# Editing a minibinder against pyridoxamine 5'-phosphate oxidase

Target, pyridoxamine 5'-phosphate oxidase (possibly a single domain): MMRDAEKTIGNLIDKQGVSYIASISEDGFPNIKAMLPPRKRIGIKEFYFTTNTSSMRAAQYRKNPNASIYFCDKRFFRGVMLVGSMEVLEDSENKEMIWREGDTMYYPLGVTDPDYCVLKFVATSGRYYSNFKSETFEIN

Starting minibinder: SNFIKEEFGEEAAKGENILYLLLYAYAIARQRGISREDFLEQFHAYLASYGVDISDDLDDLDEMLEQADKNEEFLESLLQ

Predicted structure:
Amino acid sequence: MMRDAEKTIGNLIDKQGVSYIASISEDGFPNIKAMLPPRKRIGIKEFYFTTNTSSMRAAQYRKNPNASIYFCDKRFFRGVMLVGSMEVLEDSENKEMIWREGDTMYYPLGVTDPDYCVLKFVATSGRYYSNFKSETFEIN
Amino acid sequence: SNFIKEEFGEEAAKGENILYLLLYAYAIARQRGISREDFLEQFHAYLASYGVDISDDLDDLDEMLEQADKNEEFLESLLQ
């Protein structure tokens, strides 16, 4: 059992260079995509990512917001899945909030690029794998 | 003194997967009568001397070693 879930999970997440996100296809199959790390998180409750507005994953989340995200710590054979919902946000406030100047490499038209959108993940529970054991925890 | 620095080098400290290094070194520490607390302090200092920071992981590593203490046969098998 984790002694402090927010600290343990938060520290684990902050050290990973890759995030994995899962979405549900129209046929009900899980789809998984490797992503850059979250641009912002609030505790282990809310996470913000960048993605292409035109992407298949954005379309899937608009139809079915059920989502999970995963982080892997290869150093100590640890990992965490967070379960919750994903919202596709296209408003200027959220796009400006997580925009970084180097992002023009991905979005040539800048922060107002129509193919730039924000994914907001809100977690409700998680499952932590460590020491060859797993445990489920709630996120309020 | 830090026996871990005497037994292991920079290549081990900078490996991608150091869980087995942790468990193996802990098995040695137990044979030598070094407490879990003193071992973790030494392991932390060893990694820090090569620029590897585990300060945020120490509570979780202590928990891992506490669970490992419940399986002495496994720990002893690492020393074969």

None of these binders was made or assayed, so every structure and outcome is a prediction.

## 1. D62Q

D62Q was expected to reduce affinity sharply. The binder's D62, on an acid-rich helix, had formed a salt bridge with target R3. Glutamine can hydrogen-bond but carries no charge, so losing that attraction was a plausible cause, although the candidate could not be placed reliably on the target. The starting design remained the baseline.

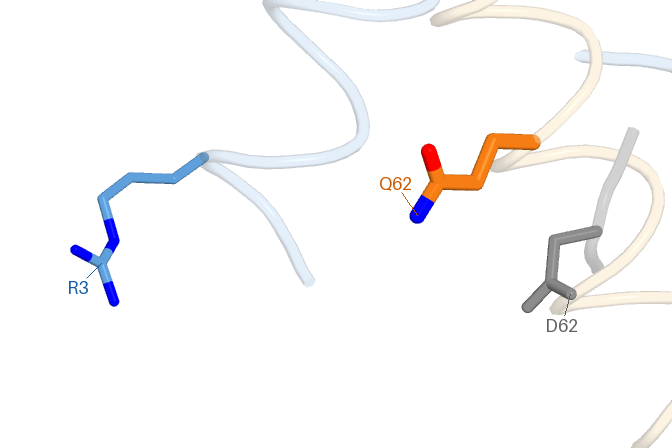
D62Q beside target R3, with the old side chain gray, the new one orange and target residues blue. The close-ups each come from a single predicted structure, whose polar contacts are dashed; the discussion ignores those that don't recur across predictions.

## 2. D62E + E63Y

Together, D62E + E63Y were predicted to reduce affinity and were dropped. The first edit lengthened the acid paired with target R3. The second put an aromatic ring where glutamate had hydrogen-bonded to the backbone of target M1. With two edits and an uncertain binding geometry, neither could be singled out.

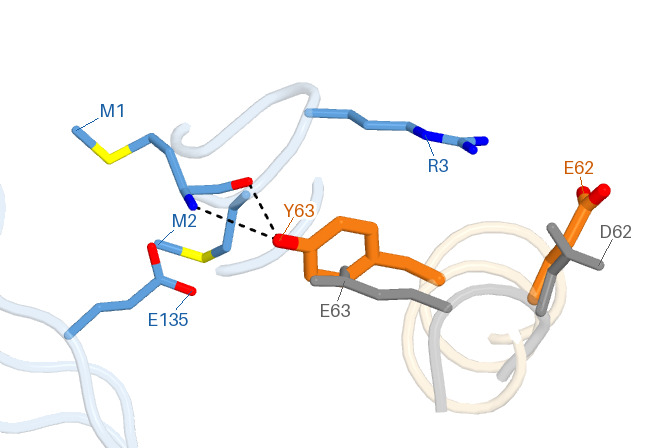
D62E + E63Y near target M1, M2, R3 and E135.

## 3. L19D

Lower affinity was expected from L19D, which was discarded. The binder's helical L19 had rested against target F76, F77 and F132 while making a backbone hydrogen bond with target R75. No dependable arrangement emerged for the candidate, but a small, charged side chain probably suited those aromatic neighbors poorly.

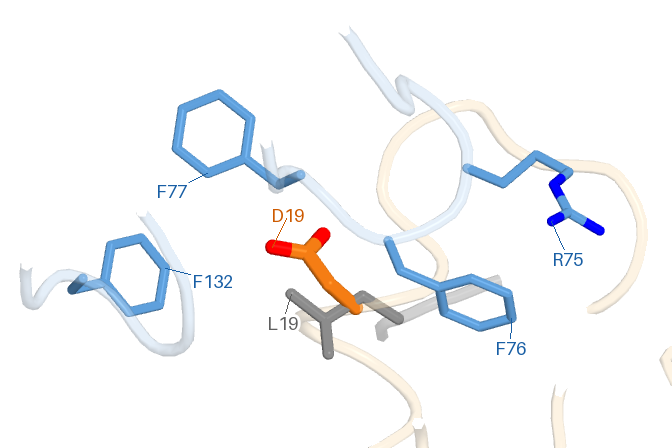
L19D with target R75, F76, F77 and F132.

## 4. E63W

E63W was expected to reduce affinity, leaving the baseline unchanged. It replaced the glutamate bonded to target M1's backbone with a bulky, uncharged indole. The ring's position was uncertain, but the result suggested that a flexible acid better suited the target's N-terminus.

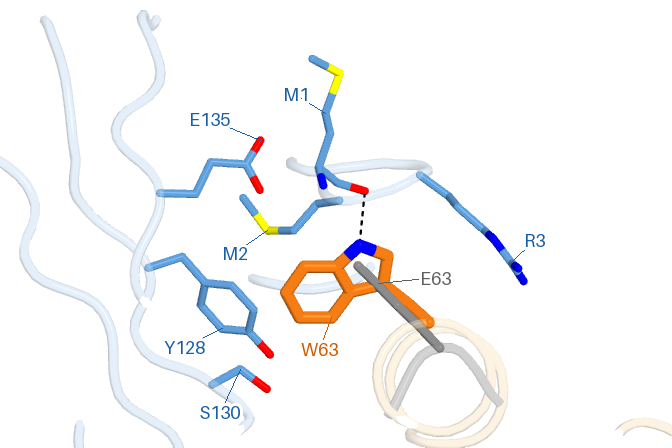
E63W among target M1, M2, R3, Y128, S130 and E135.

## 5. M64Q

Affinity was predicted to fall with M64Q, and methionine stayed. On the binder's acidic helix, M64 had lain against target R78 and N131. Glutamine has a similar reach, but its amide is costlier to remove from water. That may have mattered, though the modelled complex was too uncertain to show it.

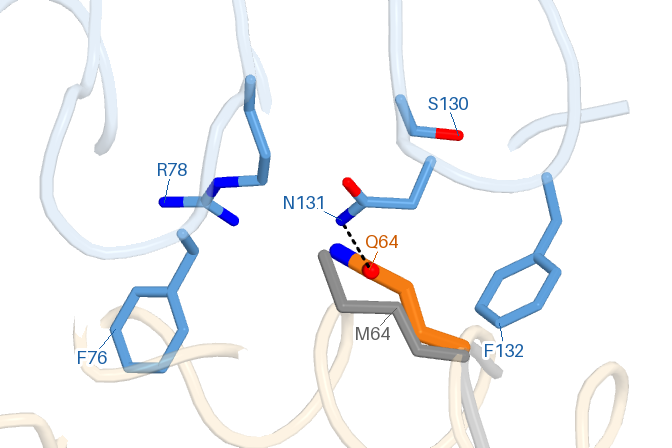
M64Q near target F76, R78, S130, N131 and F132.

## 6. N17W + D56S

The pair N17W + D56S was expected to reduce affinity greatly and was rejected. The binder's loop residue N17 had only grazed target K74, R75 and F77, while its D56 touched target N11 and shared a backbone hydrogen bond with it. One side chain grew and the other lost its charge, but no trustworthy complex showed which mattered.

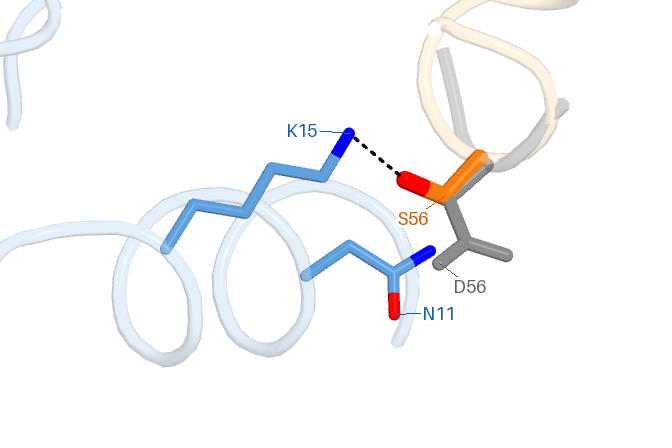
D56S beside target N11 and K15.

## 7. E16D + D60H

A steep reduction in affinity was predicted for E16D + D60H, so neither edit was kept. The binder's loop residue E16 had brushed target K74 and R75. Its D60 had touched and hydrogen-bonded to target T8 and formed a salt bridge with target R78. Histidine might have crowded that spot, but the uncertain placement and the second edit left this open.

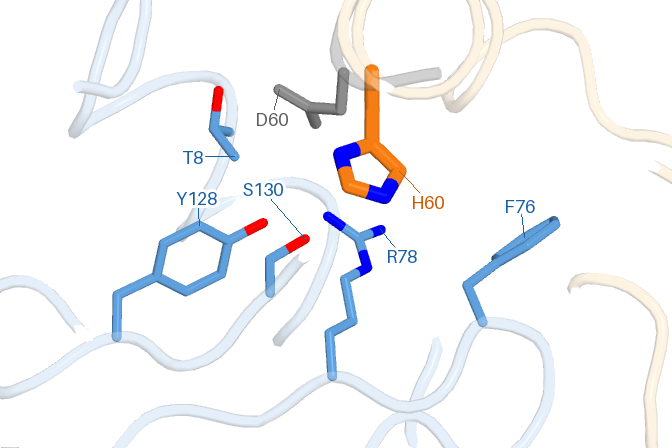
D60H among target T8, F76, R78, Y128 and S130.

## 8. Q67E

Q67E was expected to enhance affinity and became the baseline. On the acidic helix, glutamine had leaned on target N131; glutamate instead hydrogen-bonded to the backbone of target M1. Binder E63 and M64 gained hydrogen bonds with target T8 and N131, respectively, while binder D57 lost its salt bridge to target R78. Extra negative charge plausibly suited this basic surface, though the contacts shifted too widely to credit one bond.

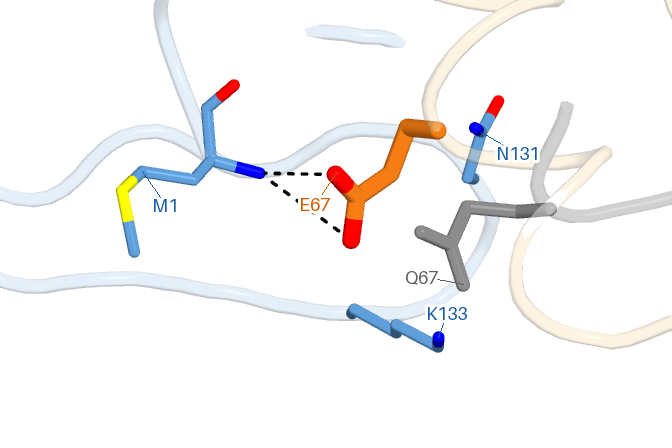
Q67E with target M1, N131 and K133.

## 9. E66N + F74L

With E66N + F74L, affinity was expected to drop substantially, and the baseline held. E66N removed an acid paired with target R3, while F74L shrank a helical binder residue that just reached target F132. Lost attraction or poorer packing within the binder could have contributed, but the candidate had no reliable placement.

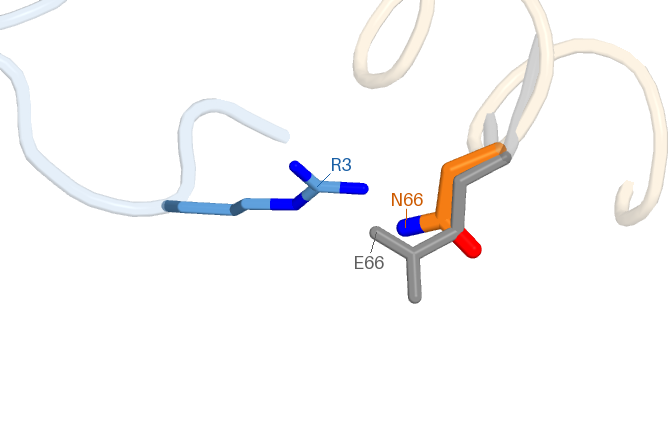
E66N beside target R3, with the variant laid onto the earlier design's pose.

## 10. N71H

Enhanced affinity was predicted for N71H, which was carried forward. Asparagine in this binder loop had made no lasting target contact, whereas histidine settled against target F132. Binder L23 also met that ring, and binder D57 regained its salt bridge to target R78, although the new hydrogen bonds of E63 and M64 disappeared. Better enclosure of the phenylalanine was a likely reason for the gain.

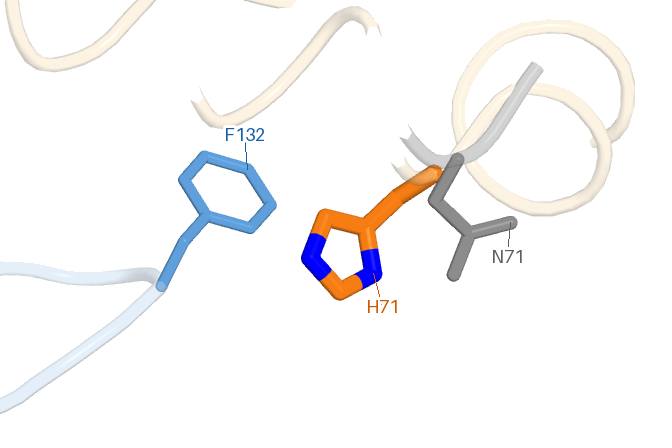
N71H beside target F132, with the old binder laid onto the new pose.

## 11. E37A + D60A

E37A + D60A was expected to enhance affinity, and both edits joined the baseline. Binder position 37 had no persistent target contact before or after. A60 gave up aspartate's bonds to target T8 and R78, only skimming those residues and Y128. Meanwhile, binder E63 gained a salt bridge with target R3, and binder D53 a backbone hydrogen bond with target K15. Alanine may have steadied either helix or eased the fit; the edits' shares could not be separated.

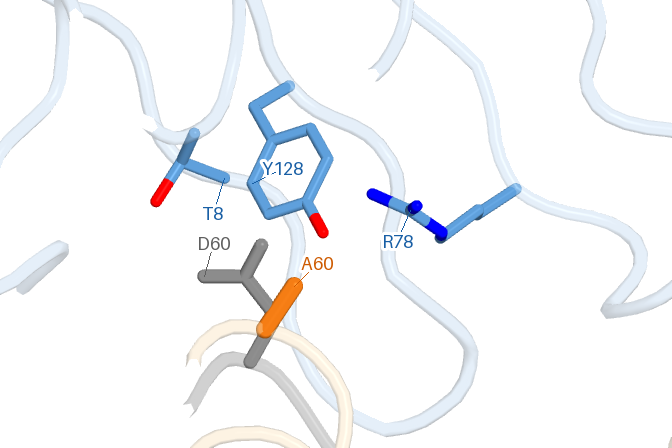
D60A near target T8, R78 and Y128.

## 12. E73A

The baseline next took on E73A, which was predicted to enhance affinity. Neither glutamate nor alanine at this helical binder position made a stable target contact, so the interface did not explain the gain. Alanine's preference for helices offered one possible reason.

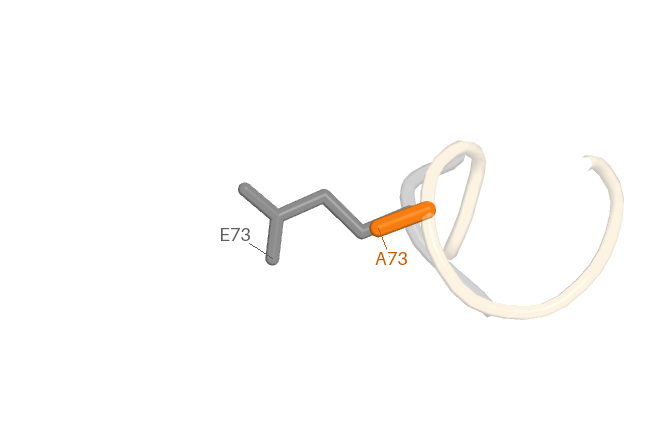
E73A, with no target residue close enough to be drawn.

## 13. E16R + E67P

E16R + E67P was expected to reduce affinity severely and was set aside. Binder R16 lost glutamate's light touch on target K74 and R75. Binder E67 had by now come to rest on target F132 and K133, which proline scarcely reached. Proline disrupts helices, and arginine added positive charge near a basic loop, so either could have hurt.

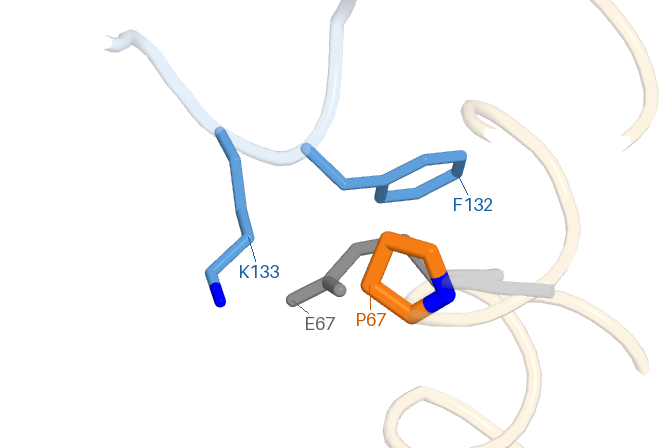
E67P beside target F132 and K133.

## 14. I18T + D57S

Predicted affinity fell heavily with I18T + D57S, and both were discarded. In the binder's loop, threonine still touched target F76 but lost isoleucine's packing and backbone hydrogen bond with target R75. Binder D57 had formed salt bridges with target K15, R75 and R78, despite lying near the like-charged target D73. Serine offered only hydrogen bonds to the arginines, probably a poor substitute, though the loop edit may also have contributed.

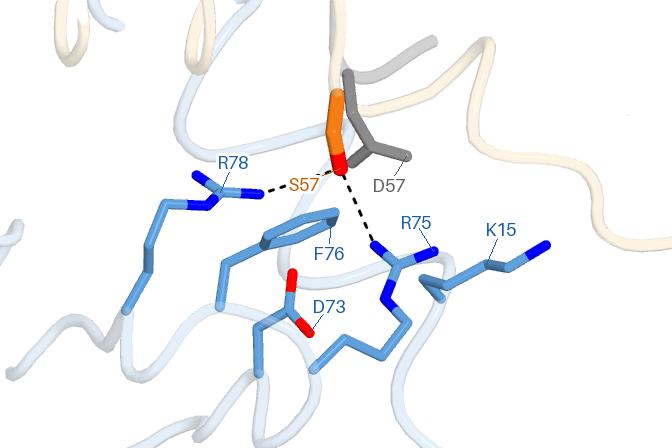
D57S among target K15, D73, R75, F76 and R78.

## 15. E63Y

On its own, E63Y was expected to reduce affinity and was not adopted. Binder E63 had engaged target R3 through packing, a salt bridge and a hydrogen bond to its backbone. Tyrosine instead touched and hydrogen-bonded to target M1, M2 and E135. These new partners apparently could not make up for the charge pair, in keeping with the earlier tryptophan result.

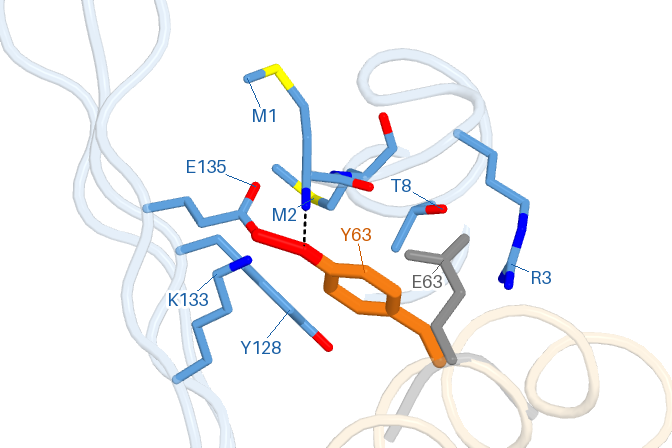
E63Y with target M1, M2, R3, K133 and E135 among its neighbors.

## 16. D56S

D56S alone was expected to leave affinity about the same, so the baseline kept aspartate. Serine preserved both the packing and the backbone hydrogen bond with target N11, suggesting that neither needed a charge. This pointed toward N17W as the trouble in candidate 6, although the baseline had changed since then.

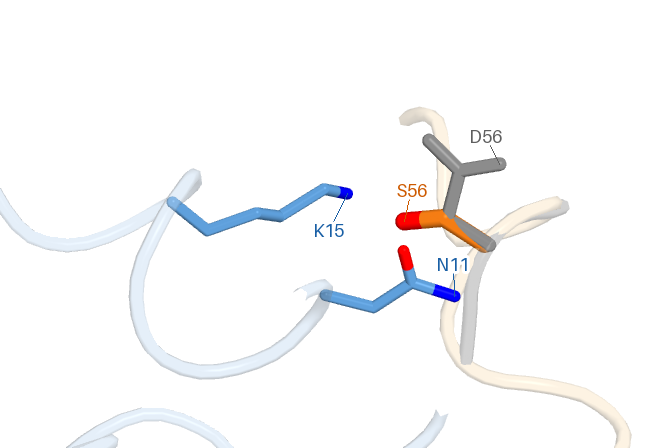
D56S next to target N11 and K15.

## 17. E67I

A large reduction in affinity was expected from E67I, and glutamate stayed. Isoleucine still touched target F132 but lost target K133. Its branched, nonpolar side chain probably fitted the helix less well and offered nothing to the lysine's charge. The earlier advantage of glutamate over glutamine also suggested a role for the acid.

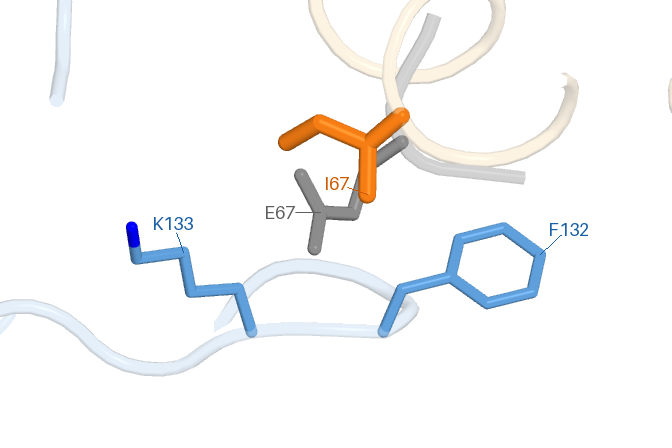
E67I alongside target F132 and K133.

## 18. E63P + H71W

The combination E63P + H71W was predicted to reduce affinity markedly and was rejected. Proline exchanged glutamate's grip on target R3 for contact with target M1, and may have distorted the helix. Tryptophan still lay against target F132. Elsewhere, binder I18 lost its backbone bond to target R75, and binder F43 left target F76. Proline was the likelier cause, but tryptophan was never examined alone.

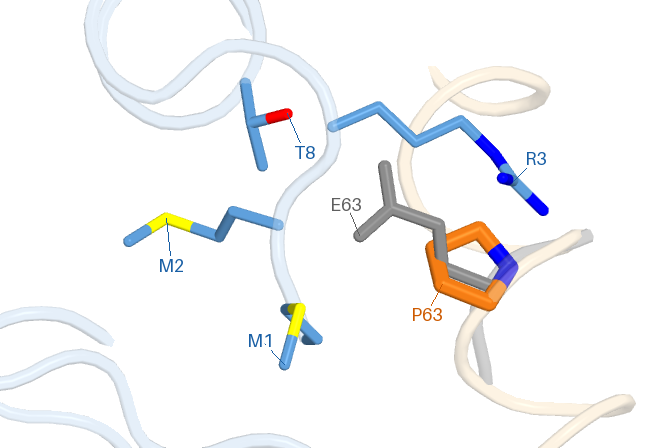
E63P near target M1, M2, R3 and T8.

## 19. I18W

Essentially unchanged affinity was predicted for I18W, and the baseline retained isoleucine. Tryptophan kept the backbone hydrogen bond with target R75 and the packing against target R75 and F76. Binder N17 gained a hydrogen bond to target K74's backbone, and binder M64 reached target R78, without evident benefit. The loop seemed to accommodate extra bulk without rewarding it.

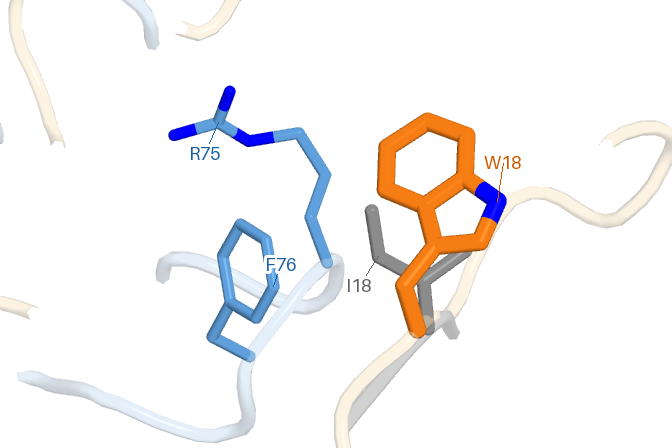
I18W beside target R75 and F76.

## The resulting design

Candidate 12 was the best overall, carrying E37A + D60A + Q67E + N71H + E73A. It was expected to have much higher affinity than the starting design, and its interface was modelled with confidence.

Final sequence: SNFIKEEFGEEAAKGENILYLLLYAYAIARQRGISRADFLEQFHAYLASYGVDISDDLDALDEMLEEADKHEAFLESLLQ

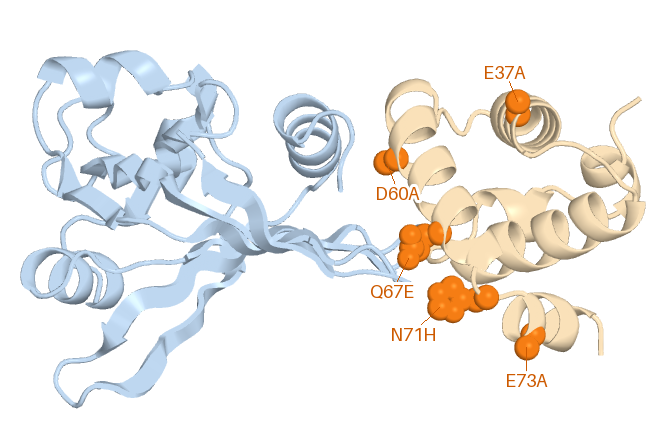
The whole final complex, with the target pale blue, the binder pale orange and side chains that differ from the start shown as orange spheres.

## What the predictions favored

The predictions favored nonpolar and aromatic packing around two target rings. Binder I18, L19, L22, F43, I54 and L61 surrounded target F76, while binder L23, M64, A68, H71 and F74 met target F132. Leucine at 19, methionine at 64 and histidine at 71 outperformed the polar alternatives tried, and position 18 accepted either isoleucine or tryptophan.

They also favored acids facing the target's basic residues. Binder D62, E63 and E66 paired with target R3, D59 with K7, and D57 with K15, R75 and R78, while binder E67 lay against target K133. The evidence was clearest at binder positions 62, 63 and 67, where single edits isolated the effect. Not every acid was needed: position 56 tolerated serine, and alanine was favored at 73 and, as a pair, at 37 and 60.

The edits to avoid, by these predictions, were a charge at binder position 19, glutamine at 62 or 64, aromatics at 63 and isoleucine at 67. Proline in the acidic helix also looked unfavorable, although it appeared only alongside other edits.